Target, holo-[acyl-carrier-protein] synthase: MVTKFAHGIDIVEIDRVADVIARHGERFLNRVYTPDEIAHCRGRVPELAARFAAKEAVMKALGTGVRGVGWKDIEVLPNRRGKPLVFLYGRGAKRAEDIQLRGLEISMTHSRDFAMASVVGERAMTEIEDTPRRGENALRLIKEKGLR

Starting design, an 84-residue minibinder: SEEYQRQLRQIFQDHVDYVERKARIVLDHEKDPEDQEFAGVDFSKFSGEEKKKVMKKVLKDSFKDMVEKLLKLAEKFRKMAEAQ

Modelled complex:
Amino acid sequence: MVTKFAHGIDIVEIDRVADVIARHGERFLNRVYTPDEIAHCRGRVPELAARFAAKEAVMKALGTGVRGVGWKDIEVLPNRRGKPLVFLYGRGAKRAEDIQLRGLEISMTHSRDFAMASVVGERAMTEIEDTPRRGENALRLIKEKGLR
Amino acid sequence: SEEYQRQLRQIFQDHVDYVERKARIVLDHEKDPEDQEFAGVDFSKFSGEEKKKVMKKVLKDSFKDMVEKLLKLAEKFRKMAEAQ
């Protein structure tokens, strides 16, 4: 069985997140974050921005495309030692099962102006995820290489 | 195996450490005389968008390198298991 990796990375401007919170308030927070994430961050915008970047990174790692994974299907909270952990629910949990994800390692960090996140985890190789979509380009390639 | 997991975590940690070091240089304007890539660059004169572009490239390049190393690690341990 060939091992593959689910992976994603994102960077976001902290001021952009601050601006959205200023304009939309609780509506934005309740759309993107779980109640436990909101309680943990206590209104600290850098922490909220870091989790926003983390959720984007996880969505990229899950590779959902048009199928979608909701913002609140991804939860990032620290363990007792402060290390961030990723929890997946709903469509996120289903997607992780479909790709046989064996956990996600996550890093979140921020400076004054930017928040960043990286995630990686082992997944199984699958036909859907690891087979290229082929079309007219494949037909053109066959013509160019000739008939065998 | 426990050794495979230890090496996997180290490769990820190396990526994290590298990105954090670069972020201190680019975003926090720290001077690092050992950094040759950004030697002589004064990031305090960069706009936020310019710094974001630099950090996006740093992140993308480091992440690509990390994934390549993880794939090689996984293949190495798979072959060791088959040889046993």
């Amino acid at each position: 069985m060939v091992t593959k990796f689910a992976h994603g990375i994102d960077i976001v401007e902290i001021d952009r997140v601050a601006d959205v919170i200023a304009r939309h308030g609780e509506r934005f927070l309740n759309r993107v974050y779980t109640p436990d994430e909101i309680a943990h961050c206590r209104g600290r915008v850098p922490e909220l921005a870091a989790r926003f970047a983390a959720k984007e990174a996880v969505m990229k790692a899950l590779g959902t495309g048009v199928r979608g994974v909701g913002w609140k299907d991804i939860e990032v909270l620290p363990n007792r030692r402060g290390k961030p952990l990723v929890f997946l629910y709903g469509r996120g949990a289903k997607r992780a099962e479909d790709i046989q994800l064996r956990g996600l390692e996550i890093s979140m960090t921020h400076s004054r102006d930017f928040a960043m996140a990286s995630v990686v985890g082992e997944r199984a190789m699958t036909e859907i995820e690891d087979t290229p979509r082929r079309g007219e380009n494949a037909l053109r390639l066959i013509k160019e290489k000739g008939l065998r | 195996s426990e050794e495979y997991q230890r090496q996997l975590r180290q490769i990820f940690q190396d990526h994290v450490d590298y990105v954090e070091r670069k972020a201190r240089i680019v975003l926090d304007h720290e001077k690092d005389p050992e950094d040759q890539e950004f030697a002589g660059v004064d990031f305090s004169k960069f706009s936020g968008e310019e710094k974001k572009k630099v950090m996006k490239k740093v992140l993308k390049d480091s992440f690509k390198d990390m994934v390549e190393k993880l794939l090689k690690l996984a293949e190495k341990f798979r072959k060791m298991a088959e040889a046993q």

The site consists mostly of the target's β-strands, from T3 to E13 and from E105 to E122, with a loop at S111, R112 and D113 and the helical residues D15 and R16 nearby. The binder lays two helices across this surface. Helix 1 mainly follows the higher-numbered stretch, and helix 2 mainly follows the lower-numbered one.

All structures and binding effects here are computed, and it would take experiments to confirm them. Each variant is compared with the reference, meaning the best design so far, which at first is the starting design.

Any binding penalty from L59M? Yes, a penalty is predicted. In the reference, L59 on binder helix 2 rests against the target's I11 and M116, whereas the methionine variant cannot be placed on the target with confidence. Both side chains are hydrophobic, so the branched, less flexible shape of leucine may be what suits this patch.

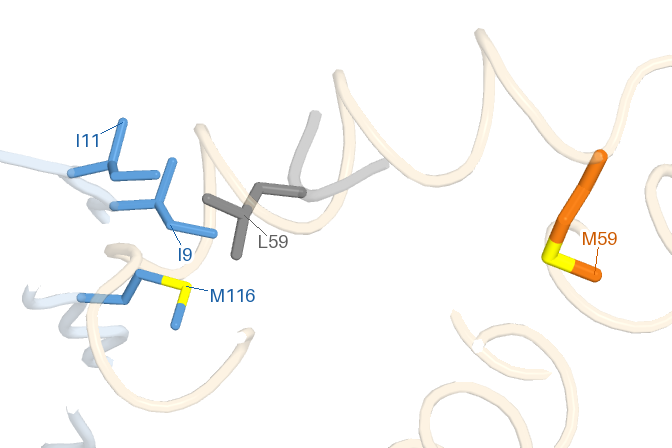
L59M laid onto the earlier design's pose, with the old side chain in gray, the new one in orange and target residues I9, I11 and M116 in blue. These views use one predicted model apiece and draw its polar contacts as dashes; the discussion ignores those that don't recur across predictions.

Is K60E positive, negative or null for affinity? Null, by prediction, so the reference stands. K60 on binder helix 2 has no consistent partner, and glutamate only grazes the target's I9, while binder K56 loses its contact with target I11. The position probably engages too little for a charge reversal to matter.

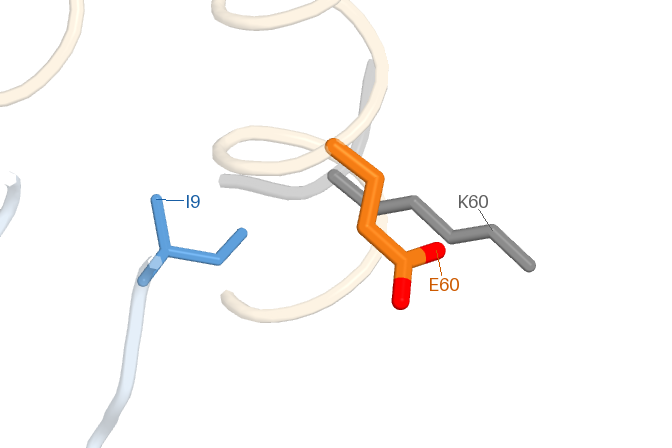
K60E beside target residue I9.

Is V67N something I'd regret ordering, binding-wise? No, it improves predicted binding, and this variant becomes the reference. V67 on binder helix 2 lies against the target's H7, while asparagine only brushes target F5. Elsewhere, binder M55 takes over from L59 against target I11, and binder L8 leaves target E122. A small resettling of the helices may be responsible, but the contacts do not clearly explain the gain.

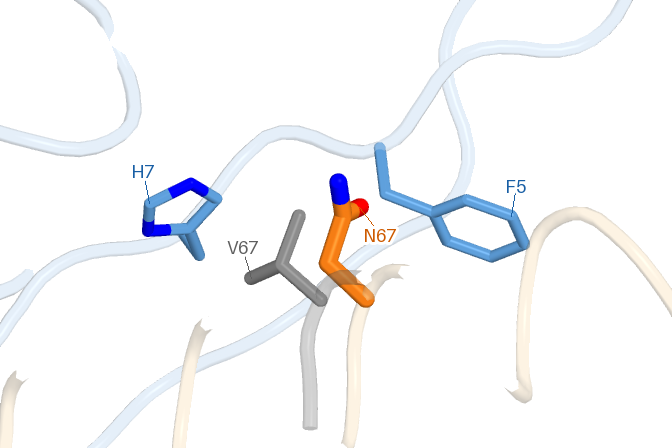
V67N with target residues F5 and H7.

Should I expect K52F to boost binding? No, expect a decline. K52 on binder helix 2 lies along the target's I11 and F114, and with phenylalanine no reliable bound arrangement emerges. Although those neighbors are hydrophobic, a rigid ring may fit poorly where lysine can offer a slender carbon chain and keep its charged tip in water.

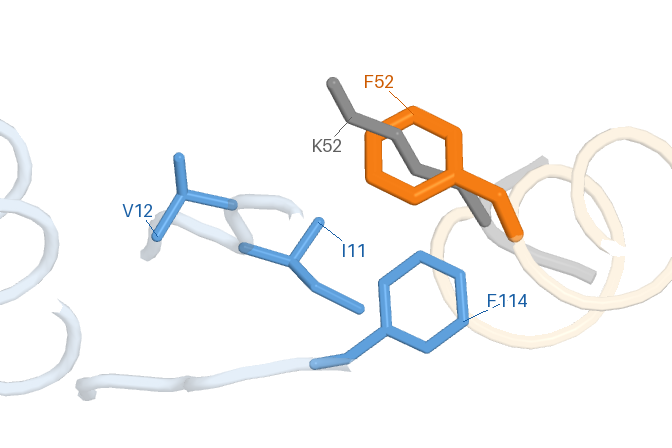
K52F with target residues I11, V12 and F114.

What does R78F do to the binder's affinity for the target? It is predicted to lower it. R78, near the end of binder helix 2, makes only glancing contact with the target's M1, yet the variant's placement becomes uncertain. So small a contact does not account for the loss. A polar side chain may simply suit this edge of the interface better.

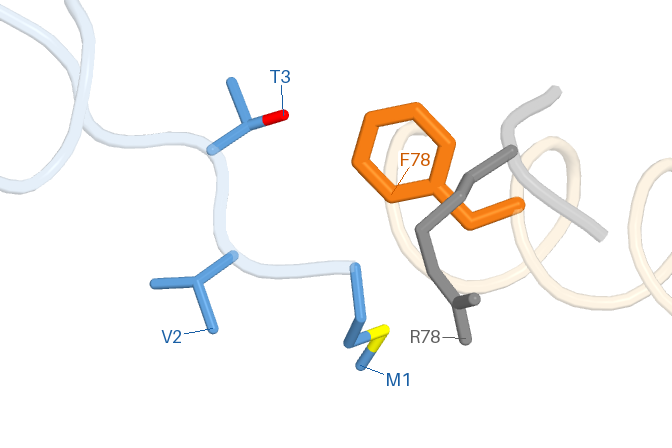
R78F with target residues M1, V2 and T3.

Will G48K let the binder engage the target more strongly? Yes, far more strongly in the prediction, and the change joins V67N in the reference. G48 on binder helix 2 has no side chain and scarcely reaches the target's E13 and F114. Lysine forms a salt bridge with target D15 and settles against target D113 and F114. The gain plausibly comes from extending a positive charge into an acidic region, and replacing glycine may also steady the helix.

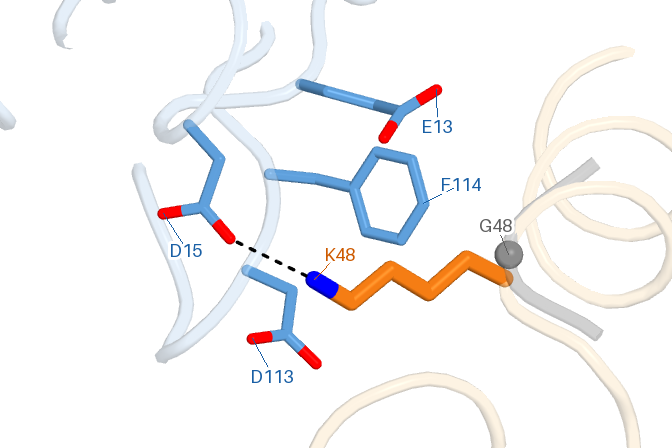
G48K with target residues E13, D15, D113 and F114.

Any binding penalty from D28N? Yes, a large one is predicted. At this position on binder helix 1, aspartate and asparagine both just skim the target's S111 and R112, so the contacts alone do not tell them apart. The two are nearly the same size, which suggests that the cost lies in removing a negative charge near the target's arginine.

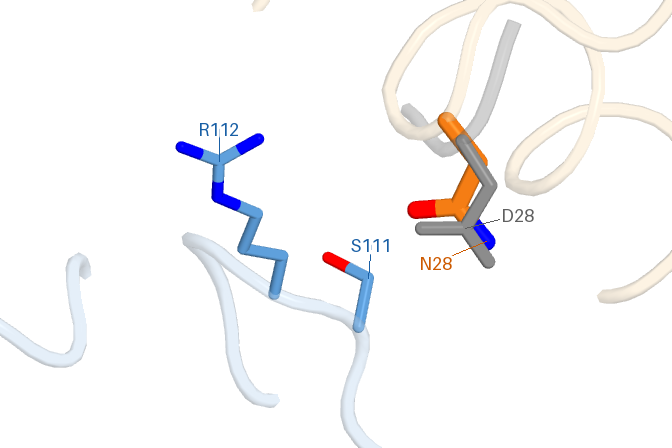
D28N with target residues S111 and R112.

Does R9I rate as positive, negative or null for affinity? Negative, as computed. R9 on binder helix 1 leans on the target's E105, which isoleucine hardly reaches. A long, positively charged side chain is probably a better neighbor for glutamate than a short hydrophobic one, even without a salt bridge.

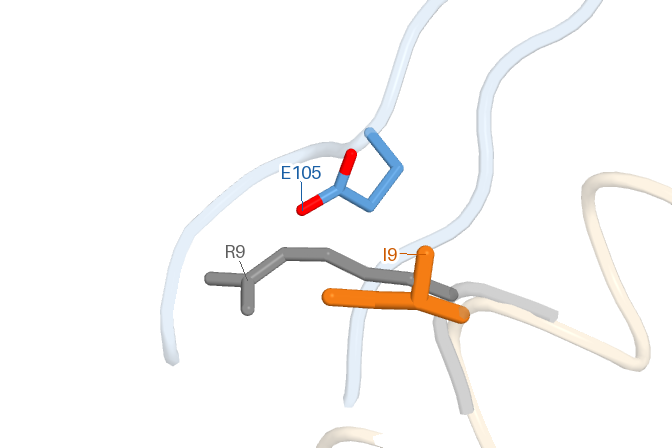
R9I beside target residue E105.

Is M55F something I'd regret ordering? Not really; predicted binding is about the same, and the reference keeps methionine. M55 on binder helix 2 touches the target's I11, and phenylalanine reaches both I11 and M116. Binder D28 also gains contact with target S111, plus a backbone hydrogen bond and a salt bridge with target R112. The patch appears to have room for a ring, but the added contacts bring no clear advantage.

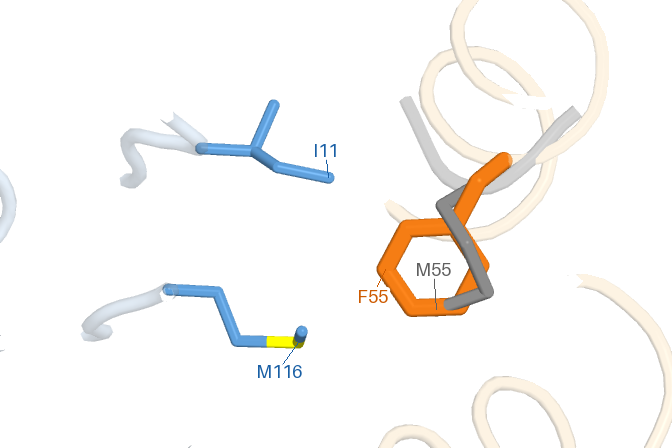
M55F with target residues I11 and M116.

Should I expect Q36D to boost binding? No, expect no real difference, so the change is not kept. Position 36 lies in the binder's loop, where neither glutamine nor aspartate holds a lasting contact with the target. Binder L59 regains target I11, without evident benefit. The new charge is probably too far from the site to count.

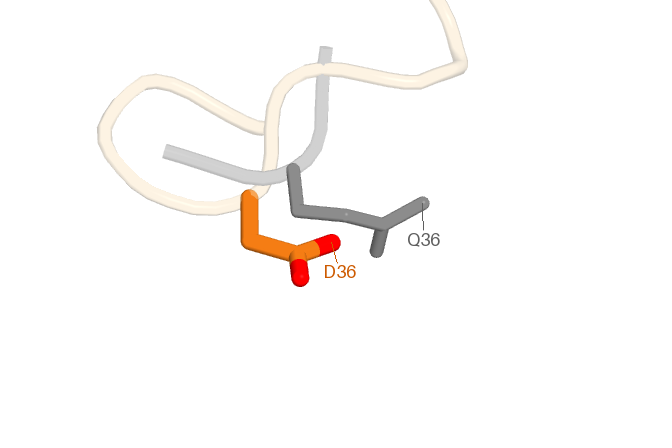
Q36D, with no target residue close enough to be drawn.

What does R78I do to affinity for the target? It lowers the predicted affinity sharply. Binder R78 only grazes the target's M1, and isoleucine grazes M1 and T3, which leaves the drop unexplained by contacts. Two different hydrophobic replacements have now fared worse here, so arginine may matter through its charge or by supporting the end of helix 2.

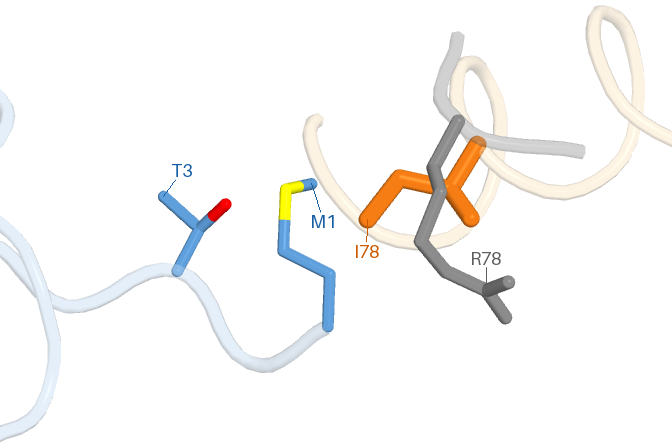
R78I with target residues M1 and T3.

Will M55E let the binder engage the target more strongly? No, it is expected to engage much less strongly. Binder M55 sits against the target's I11, and the glutamate variant finds no dependable position on the target. Since phenylalanine is tolerated here, the likely problem is the cost of pulling a charged group out of water and onto a hydrophobic surface.

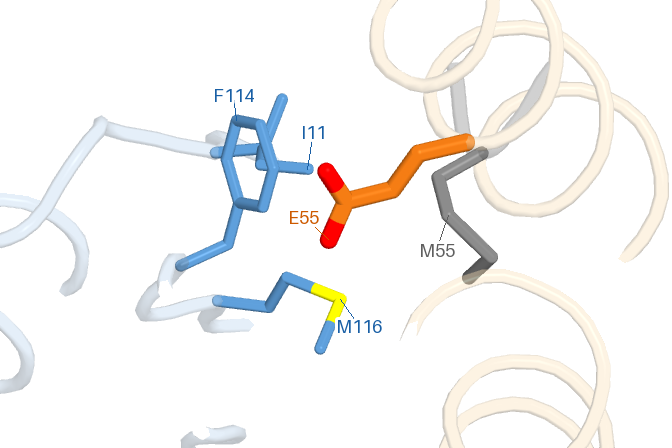
M55E laid onto the earlier design's pose, with target residues I11, F114 and M116.

Any binding penalty from L27K? Yes, the computed penalty is large. L27 on binder helix 1 nestles against the target's S111, F114 and M116, and with lysine the complex is no longer modelled with confidence. Leucine presumably covers the two hydrophobic side chains well, whereas lysine brings a charge that none of these three partners can balance.

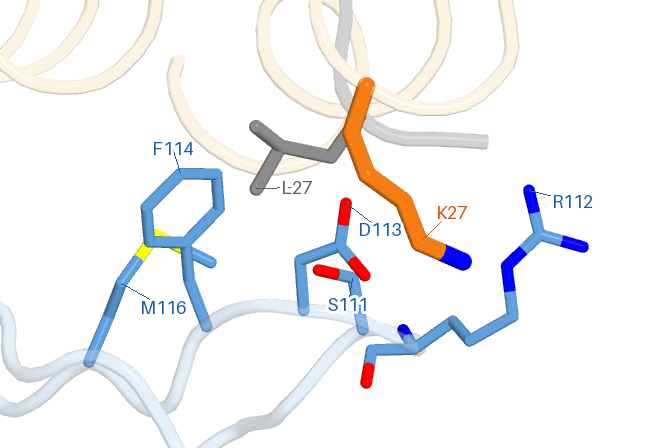
L27K with target residues S111, R112, D113, F114 and M116.

Is F12L positive, negative or null for affinity? Strongly negative, by prediction. F12 on binder helix 1 spans the target's E105, I106, S107, S118, V119 and V120, of which leucine keeps only E105 and V120. Losses also appear farther away, as binder L8, L27 and K48 part from target F5, M116 and D113, respectively. The broad ring seems to anchor the helix across two strands in a way the smaller leucine cannot.

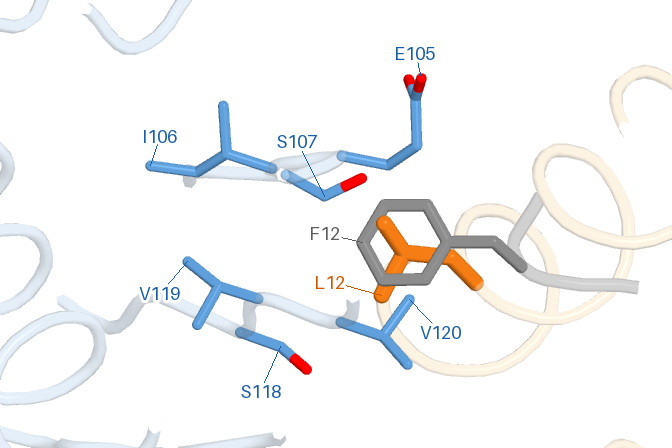
F12L with target residues E105, I106, S107, S118, V119 and V120.

Is F63M something I'd regret ordering, binding-wise? No, it greatly improves predicted binding, and the reference takes it on. F63 on binder helix 2 covers the target's H7, G8, I9 and S118, and methionine keeps all but G8. The gains lie elsewhere: binder D28 meets target S111 and hydrogen-bonds to the backbone of target R112, while binder K52 reaches target E13. A flexible chain in place of the bulky ring may let both helices seat better.

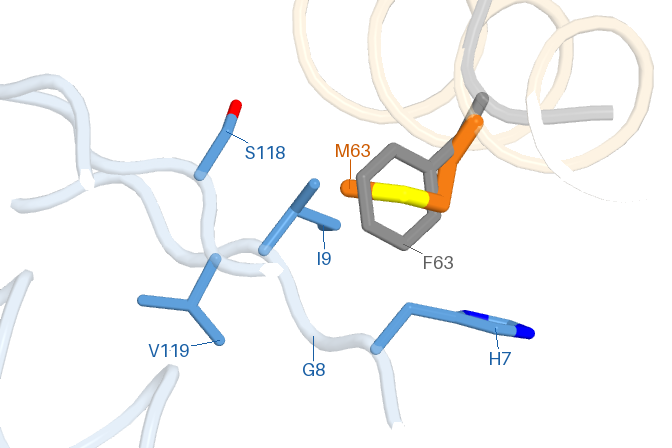
F63M with target residues H7, G8, I9, S118 and V119.

Should I expect D28E to boost binding? No, expect it to hold steady, and the reference keeps aspartate. Glutamate preserves binder D28's contact with the target's S111 and its hydrogen bond to the R112 backbone, but loses the salt bridge to R112. Binder K48 gains a salt bridge with target D113 while leaving target F114, binder L59 meets target M116, and binder K52 loses its packing and salt bridge with target E13. These shifts may roughly cancel. Taken with D28N, the result suggests that negative charge matters more here than side-chain length.

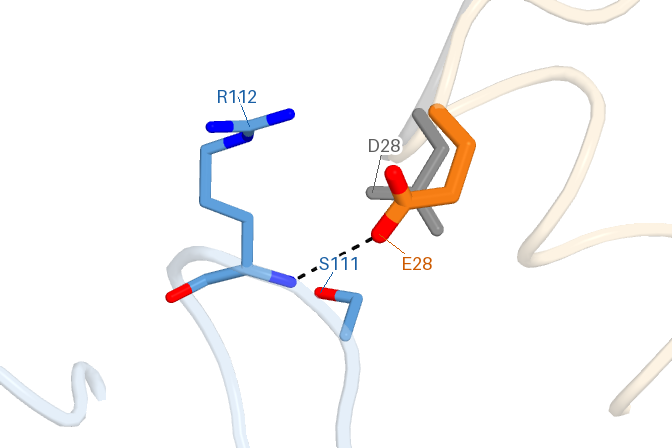
D28E with target residues S111 and R112.

The best design overall is V67N+G48K+F63M, which has a confidently modelled interface and is predicted to bind far better than the start: SEEYQRQLRQIFQDHVDYVERKARIVLDHEKDPEDQEFAGVDFSKFSKEEKKKVMKKVLKDSMKDMNEKLLKLAEKFRKMAEAQ

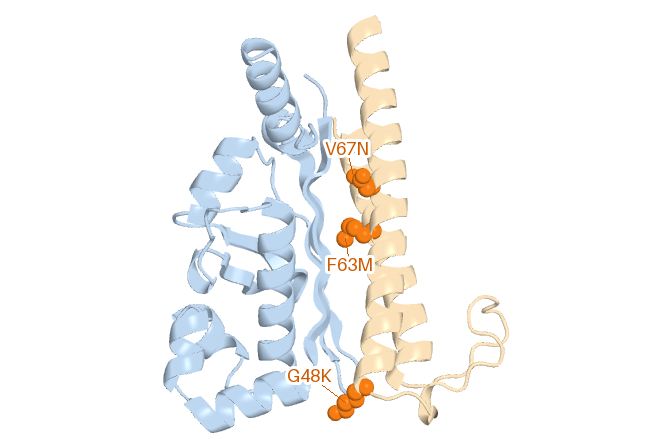
The whole final complex, with the target in pale blue, the binder in pale orange and the side chains that differ from the start as orange spheres.

What does this target want from a binder? The predictions favor a hydrophobic center fitted to its strands. On binder helix 1, that means an aromatic ring at 12, over the target's S107, S118 and V120, and leucine at 27, against target F114 and M116. On helix 2, it means methionine or phenylalanine at 55 and leucine at 59, both by target I11, and methionine rather than phenylalanine at 63, over target H7 and I9. Asparagine is preferred to valine at binder position 67, where it rests against target H7 in the final complex.

Around that center, the predictions favor complementary charges on the binder: lysine at 48 for target D15, lysine at 52 for target E13, arginine at 9 beside target E105, and an acidic residue at 28 for the loop carrying target R112. Binder positions 36 and 60 accept the acidic replacements tried, with no benefit.

In the binder, the predictions argue against a charge like that of L27K or M55E in the hydrophobic center, shrinking F12, neutralizing D28, swapping L59 for methionine, and trading R9, K52 or R78 for hydrophobic side chains, even where, as with R78, the original residue hardly meets the target.